Target, odorant binding protein 27a from Heliconius charithonia: MNTLWFFLFLSIALVNGRAISKVPPEYAGLILKAAAECIESTGVGADAIQKVVSATLEDSEPFKTFLYCFSSKSGYVDSNGHFIVDQMTKLIGNHKDKAKFIDTLNLCNKSEGGNTLDTMFQATVCFKENSPIHLTI

Starting design, a minibinder of 66 residues: DSEEEELELLKFLLQIAEILAEEKGPDKIGFVIAIFEEVRESSGRDEEVEELYDEAEEFLKELASS

Here is the predicted structure of the unmutated complex.
């Protein structure tokens, strides 16, 4: 029984390769407030909101505009469409993968689109694909 | 999973409504209620899911009249 559980834990860890970290409540509240304000200001409907909630990155103007609105308003993306690394890092505290998390943000901040929205979208796709940590609220 | 994603969206909308009602007043959650109704109209017809939407609607109505 213990040997079987050990194999199951090893297999799951090797396949997934990512940690899940819940955003601390005080930061989650600020992100949710920014999202509420941006839903009102951008007029996005249920479809774009569902895609943000499910982390489904859609290359569309409504989705990118909404994502930029609340990400910049909550202080995680700058006016160039890049991650504000120090602010993002606060979301994970002293997580064991902090150094890799920071390296991923710096790598993804090399993204450059034709404009701010496309730059942010490329950086976010890069982060979703390469981050050692998945953030949840 | 479609059901799990639906529950996460519902949770998100309720959290948004609660924050807005507290910080800006109950009269500011109308647009959240409209989005809730849009989500409900597009959802499946599972009876268990409908009960969950009924409970959420009651919560939103109480919040709006608080």
């Amino acid at each position: 029984m213990n040997t079987l559980w050990f194999f199951l834990f090893l297999s799951i860890a090797l396949v997934n390769g990512r940690a899940i970290s819940k955003v601390p409540p005080e930061y989650a509240g600020l992100i949710l407030k920014a999202a509420a304000e941006c839903i009102e200001s951008t007029g996005v409907g249920a479809d774009a909101i569902q895609k943000v909630v499910s982390a489904t990155l859609e290359d569309s103007e409504p989705f990118k505009t909404f994502l930029y609105c609340f990400s910049s308003k909550s202080g995680y993306v700058d006016s160039n469409g890049h991650f504000i690394v120090d602010q993002m890092t606060k979301l994970i505290g002293n997580h064991k993968d902090k150094a890799k998390f920071i390296d991923t943000l710096n790598l993804c901040n090399k993204s450059e689109g034709g404009n701010t929205l496309d730059t942010m979208f490329q950086a976010t796709v890069c982060f979703k694909e390469n981050s050692p940590i998945h953030l949840t609220i | 999973d479609s059901e799990e994603e639906e529950l996460e969206l519902l949770k998100f909308l309720l959290q948004i409504a609660e924050i807005l009602a507290e910080e800006k007043g109950p009269d500011k959650i109308g647009f959240v209620i409209a989005i809730f109704e849009e989500v409900r109209e597009s959802s499946g017809r599972d009876e268990e899911v409908e009960e969950l939407y009924d409970e959420a609607e009651e919560f939103l109505k109480e919040l709006a009249s608080s």

The site was a largely helical surface on the target, where nonpolar L32, A35, A36, I39, A46, I49 and V53 lay among polar K33, E40, Q50 and S54. The binder rested its first two helices against it. All structures and binding effects described here were predicted by computation, and none was measured in a laboratory.

Each variant carried one or more swaps and was compared with the working design, the best found up to that point.

## Variant 1: F12L

F12, in the binder's first helix, touched target L32, A35, I39, I49 and V53. Swapping it for leucine greatly reduced predicted binding. L12 reached only target L32, which suggested that a smaller side chain could not span this nonpolar patch, however hydrophobic it was.

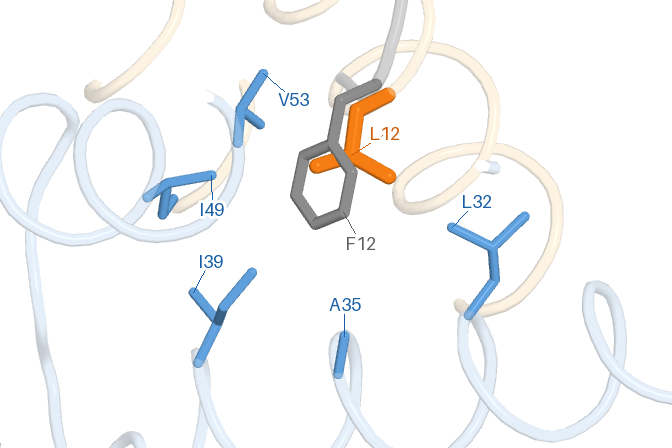
F12L beside target L32, A35, I39, I49 and V53, with the old side chain gray, the new one orange and target residues blue. Dashes in these pictures mark polar contacts in a single prediction; only those that persist from model to model count as bonds in the text.

## Variant 2: E8R

E8R reversed the charge of a first-helix residue that only grazed target V53. Predicted binding was essentially unchanged, and the swap was not kept. Arginine made the same marginal contact, so charge seemed to matter little at this edge of the interface.

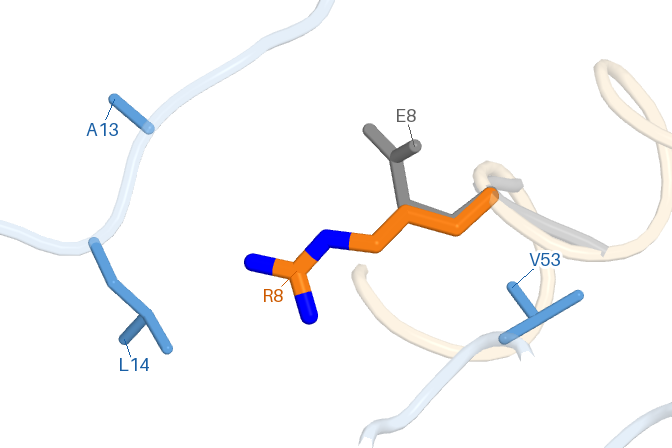
E8R near target A13, L14 and V53, with the old binder laid onto the new pose.

## Variant 3: F31R

In the second helix, F31R replaced a ring that lay against target I39 and E40. The predicted effect was positive, and this variant became the working design. R31 donated a hydrogen bond to the backbone of target V44, while binder I16 gained target I39 and binder L9 lost target I49. A flexible, polar side chain may have suited the neighboring target loop better than a rigid ring.

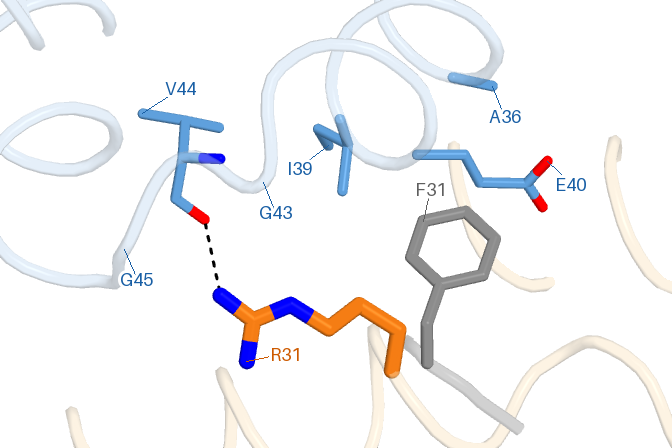
F31R with target I39, E40, G43, V44 and G45.

## Variant 4: F12L

F12L was tried again with R31 present, where the phenyl ring touched target L32, A35, I49 and V53. Predicted binding fell sharply. Leucine retained only L32, and binder I16 lost target L32 and A35, although binder L9 regained target I49. The ring probably helped seat its neighbor as well as making contacts of its own.

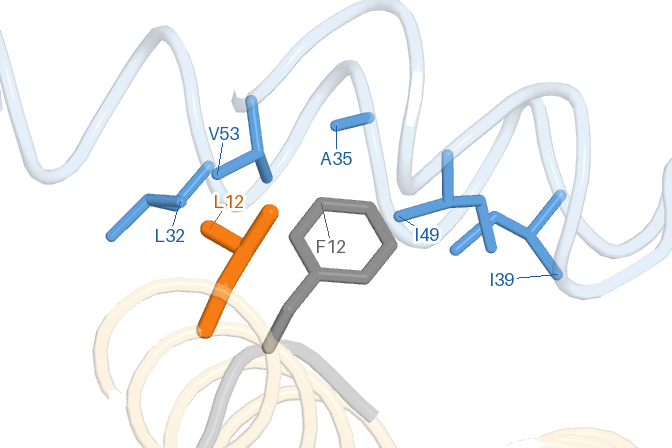
F12L among target L32, A35, I39, I49 and V53.

## Variant 5: I35M

I35M changed a second-helix residue resting on target A46 and I49. The predicted effect was strongly negative. Methionine kept both contacts and added target I39 and G45, while binder F12 lost target A35. The contacts did not readily explain so large a loss, though a flexible methionine may have cost more to hold in place than a branched isoleucine.

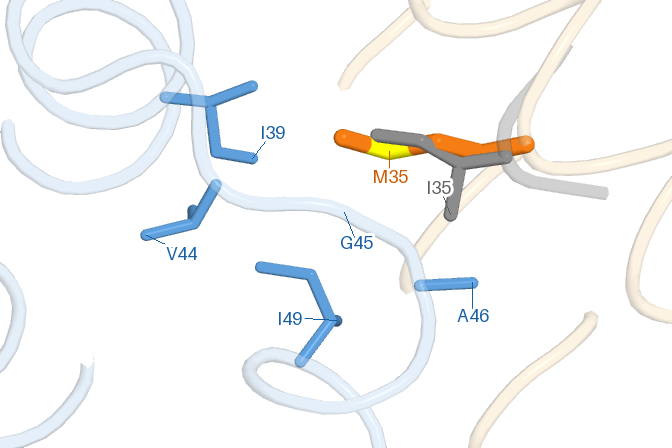
I35M with target I39, G45, A46 and I49.

## Variant 6: E8F and R31Y

E8F and R31Y introduced rings where E8 had brushed target V53 and R31 had bonded to the backbone of target V44. Predicted binding was reduced. F8 lay against target W5 and V53, while Y31 touched target I39 and G43 and hydrogen-bonded to the backbones of G43 and V44. The binder also shifted, perhaps accommodating the rings at the expense of its overall fit. Neither swap could be blamed alone.

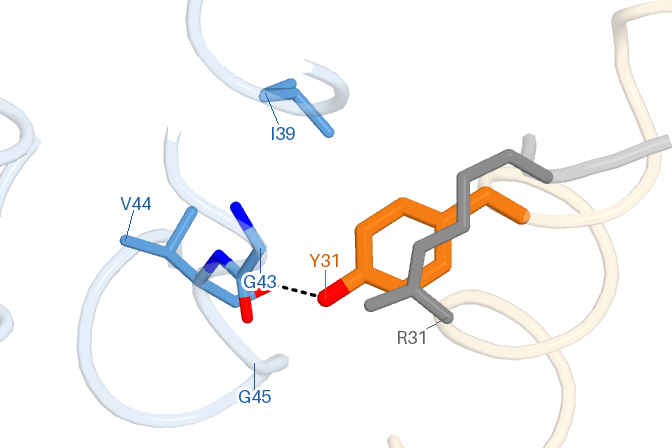
R31Y beside target I39, G43, V44 and G45.

## Variant 7: I16S

I16S put a small polar residue in the first helix, where isoleucine had touched target L32, A35, A36 and I39. The predicted effect was about neutral, and the working design retained I16. Serine touched only A36, but binder L9, I19 and V32 gained target I49, A36 and I39, respectively. These neighbors may have made up the difference.

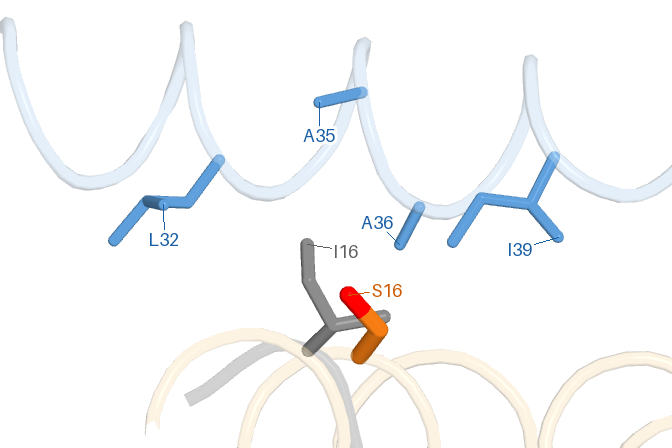
I16S facing target L32, A35, A36 and I39.

## Variant 8: R31I

R31I removed the side chain that hydrogen-bonded to the backbone of target V44. Predicted binding stayed about the same, and R31 remained. Isoleucine rested on target I39 without that bond, so the earlier benefit of F31R may have owed more to removing phenylalanine than to adding a hydrogen bond.

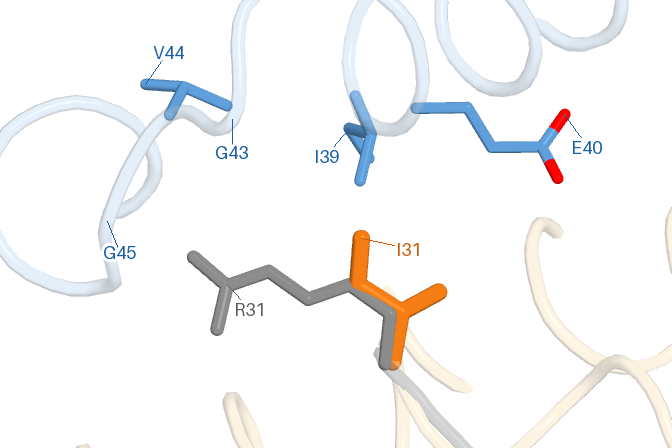
R31I near target I39, E40, G43 and V44.

## Variant 9: F12W

F12W enlarged the ring that sat against target L32, A35, I49 and V53. The predicted effect was negative. Tryptophan kept L32 and V53 but traded A35 and I49 for target V52 and I137, and binder I16 also lost A35. The loss was milder than with leucine, consistent with a patch that favored an aromatic ring but fitted phenylalanine better.

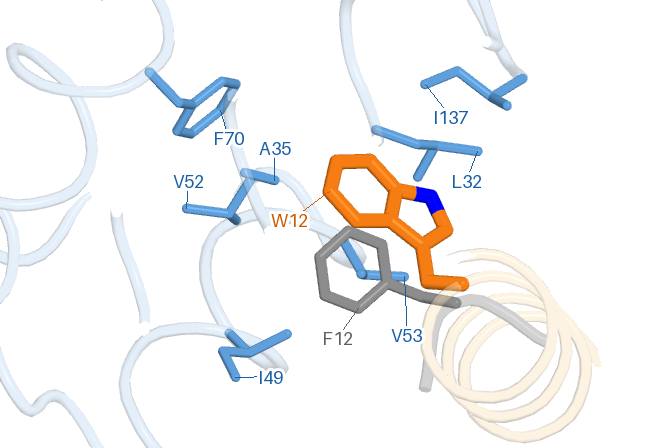
F12W among target L32, A35, I49, V52, V53 and I137.

## Variant 10: F12E

F12E placed a carboxylate where the ring had met target L32, A35, I49 and V53. Predicted binding was greatly reduced, and the binder could no longer be placed reliably on the target. Burying a charge among nonpolar side chains would probably have stripped away its water without supplying a partner.

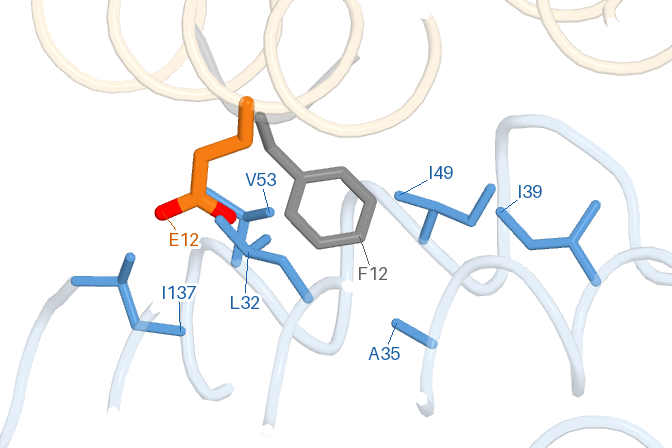
F12E with target L32, A35, I39, I49 and V53.

## Variant 11: I19E

Farther along the first helix, I19E replaced a residue touching target L32 and K33. The swap had a large negative predicted effect. Glutamate still touched both but formed no salt bridge with the lysine, while binder F12 lost target A35 and binder I16 lost target L32. The position appeared to need a nonpolar surface against the leucine and the lysine's hydrocarbon stem.

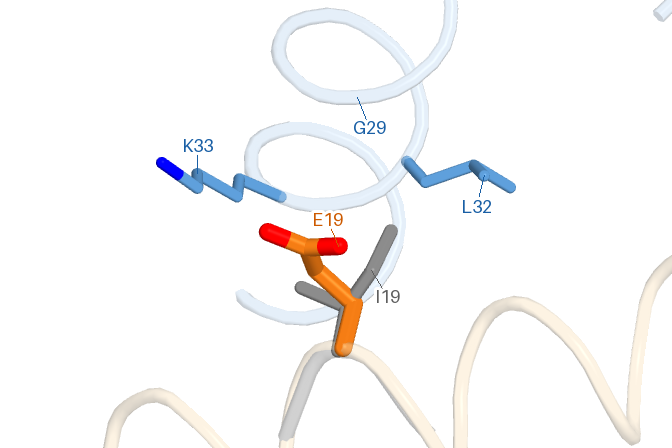
I19E by target G29, L32 and K33, with the old binder laid onto the new pose.

## Variant 12: I16Q and V39S

I16Q altered the residue covering target L32, A35, A36 and I39, and V39S altered a second-helix residue that skimmed target A46. Together they sharply reduced predicted binding, leaving no dependable model of the complex. Serine had been tolerated at position 16, so polarity alone was an unlikely cause. The greater length of glutamine, the loss of binder V39, or both may have mattered.

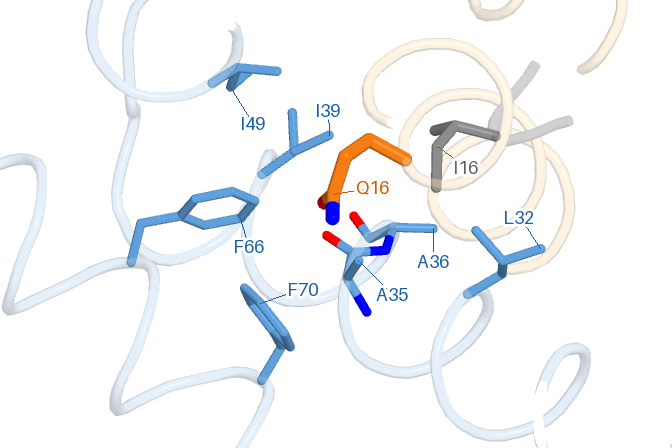
I16Q near target L32, A35, A36 and I39, with the variant laid onto the earlier design's pose.

## Variant 13: L9S and I35M

L9S shortened a first-helix residue touching target Q50 and V53, while I35M again replaced the isoleucine on target A46 and I49. Predicted binding was reduced. S9 kept only Q50, M35 again added target I39 and G45, and binder L13 and V39 gained target I49 and Q50, respectively. The loss was smaller than with I35M alone, hinting that less bulk at position 9 let neighboring residues approach.

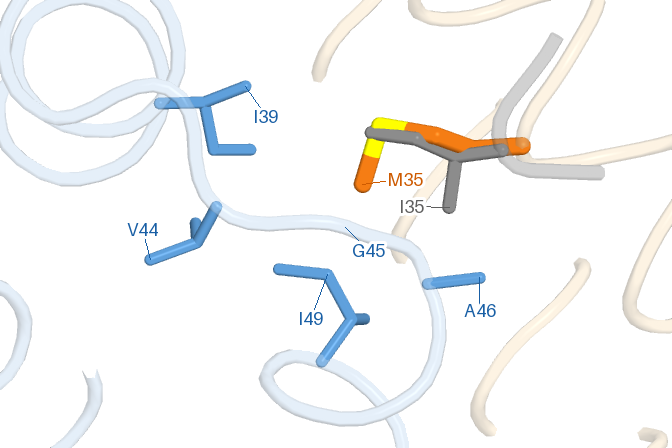
I35M against target I39, G45, A46 and I49.

## Variant 14: F12M and E38D

F12M removed the ring lying on target L32, A35, I49 and V53, and E38D shortened a second-helix residue resting on target A46. The predicted effect was strongly negative. M12 held only L32 and V53, D38 scarcely reached A46, and binder I16 lost target L32 and A35. The pattern resembled F12L and pointed toward the missing ring, although E38D could also have contributed.

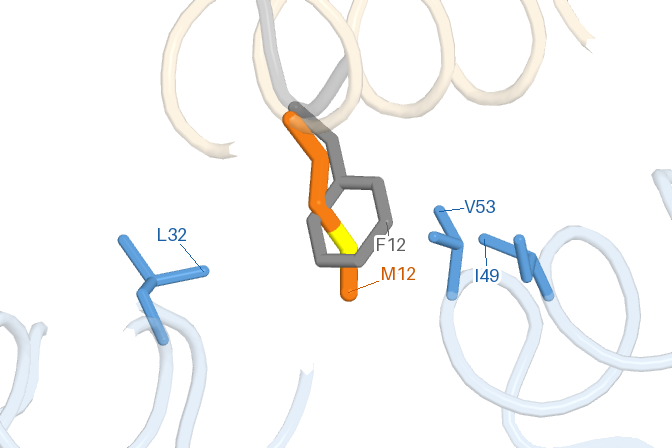
F12M with target L32, I49 and V53, the old binder laid onto the new pose.

## Variant 15: E8R and L9V

E8R and L9V changed adjacent residues, of which E8 had grazed target V53 and L9 had touched target Q50 and V53. Predicted binding improved, and both swaps joined R31 in the working design. V9 kept leucine's contacts, R8 lightly brushed target V53 and T136, and binder V39 gained target Q50. Compact valine may have allowed a closer fit. E8R alone had been neutral in the starting design, but L9V was never tried alone, so the gain belonged to the pair.

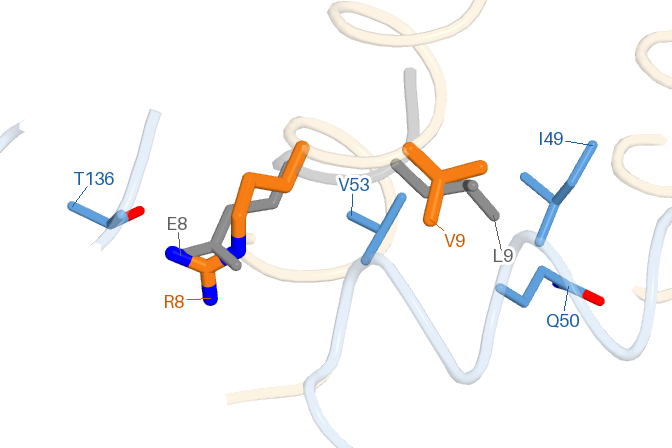
L9V and E8R with target I49, Q50, V53 and T136.

## Variant 16: I19V and S66Q

I19V trimmed the side chain touching target L32 and K33, and S66Q changed the binder's last residue, which had no lasting target contact. The pair reduced predicted binding. V19 lost L32, binder I16 lost target L32 and A35, and Q66 remained unengaged. The shorter reach at position 19 was the likelier cause, though the swaps were not separated.

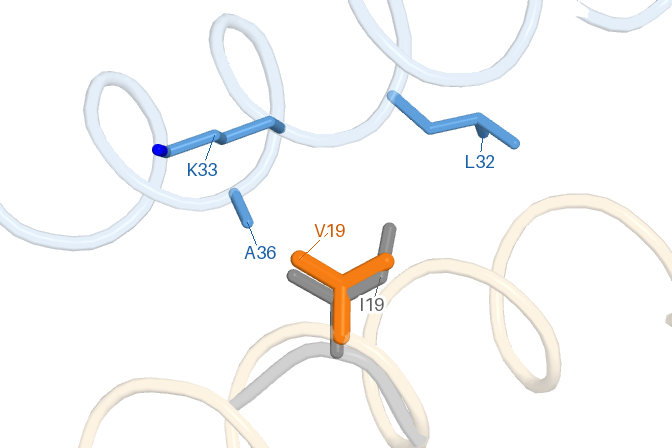
I19V beside target L32, K33 and A36.

## Variant 17: L20F and E23M

Near the end of the first helix, L20F enlarged a residue resting on target A36, and E23M replaced the salt-bridge partner of target K33. Predicted binding dropped steeply. F20 touched target A36 and E40, while M23 made no persistent contact. Losing the ion pair was a plausible cause, but so was placing a bulky ring beside a charged residue.

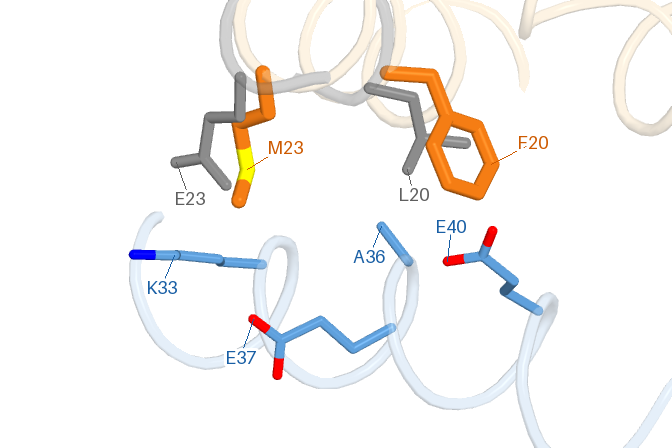
L20F and E23M facing target K33, A36, E37 and E40.

## Variant 18: S42R and E50Q

S42R lengthened a second-helix residue that just reached target Q50, and E50Q neutralized a third-helix residue with no stable target contact. The predicted effect was large and negative. R42 formed a salt bridge with target D47, while binder Q50 stayed out of the interface. These contacts did not explain the loss, and the two swaps could not be judged separately.

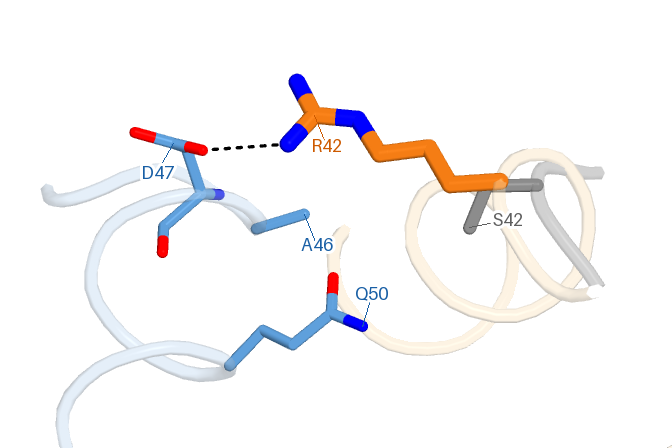
S42R near target A46, D47 and Q50.

## The final design and what the target favored

The best design overall was variant 15: DSEEEELRVLKFLLQIAEILAEEKGPDKIGRVIAIFEEVRESSGRDEEVEELYDEAEEFLKELASS

It carried F31R, E8R and L9V. Its predicted binding was greatly improved over the start, and its interface was modelled with confidence. In that model, binder R31 rested on target I39 without the earlier backbone hydrogen bond. Binder K24 formed a salt bridge with target E40, while binder K11 lay close to the like charge of target K22.

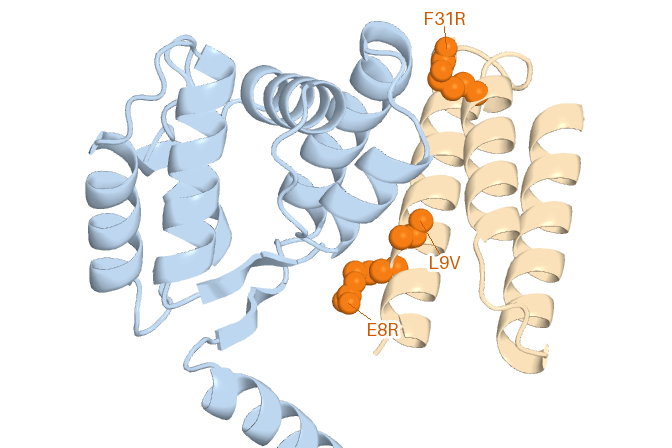
The whole final complex, with the target pale blue, the binder pale orange and the side chains changed from the start as orange spheres.

The predictions favored a binder that laid a closely fitted nonpolar face across target L32, A35, A46, I49 and V53. On the binder, this meant phenylalanine at position 12, where smaller, larger and charged replacements all fared worse, supported by isoleucines at 19 and 35. They also favored keeping L20 together with E23, the partner of target K33, and pairing a compact valine at 9 with arginine at 8. Position 31 did about equally well with arginine or isoleucine, and position 16 tolerated serine despite its central location.

The changes to avoid, by these predictions, were a negative charge at 12 or 19, methionine at 35 and probably an aromatic ring at 31. Added contacts were a poor guide on their own, since variants that gained packing, hydrogen bonds or a salt bridge still lost predicted binding.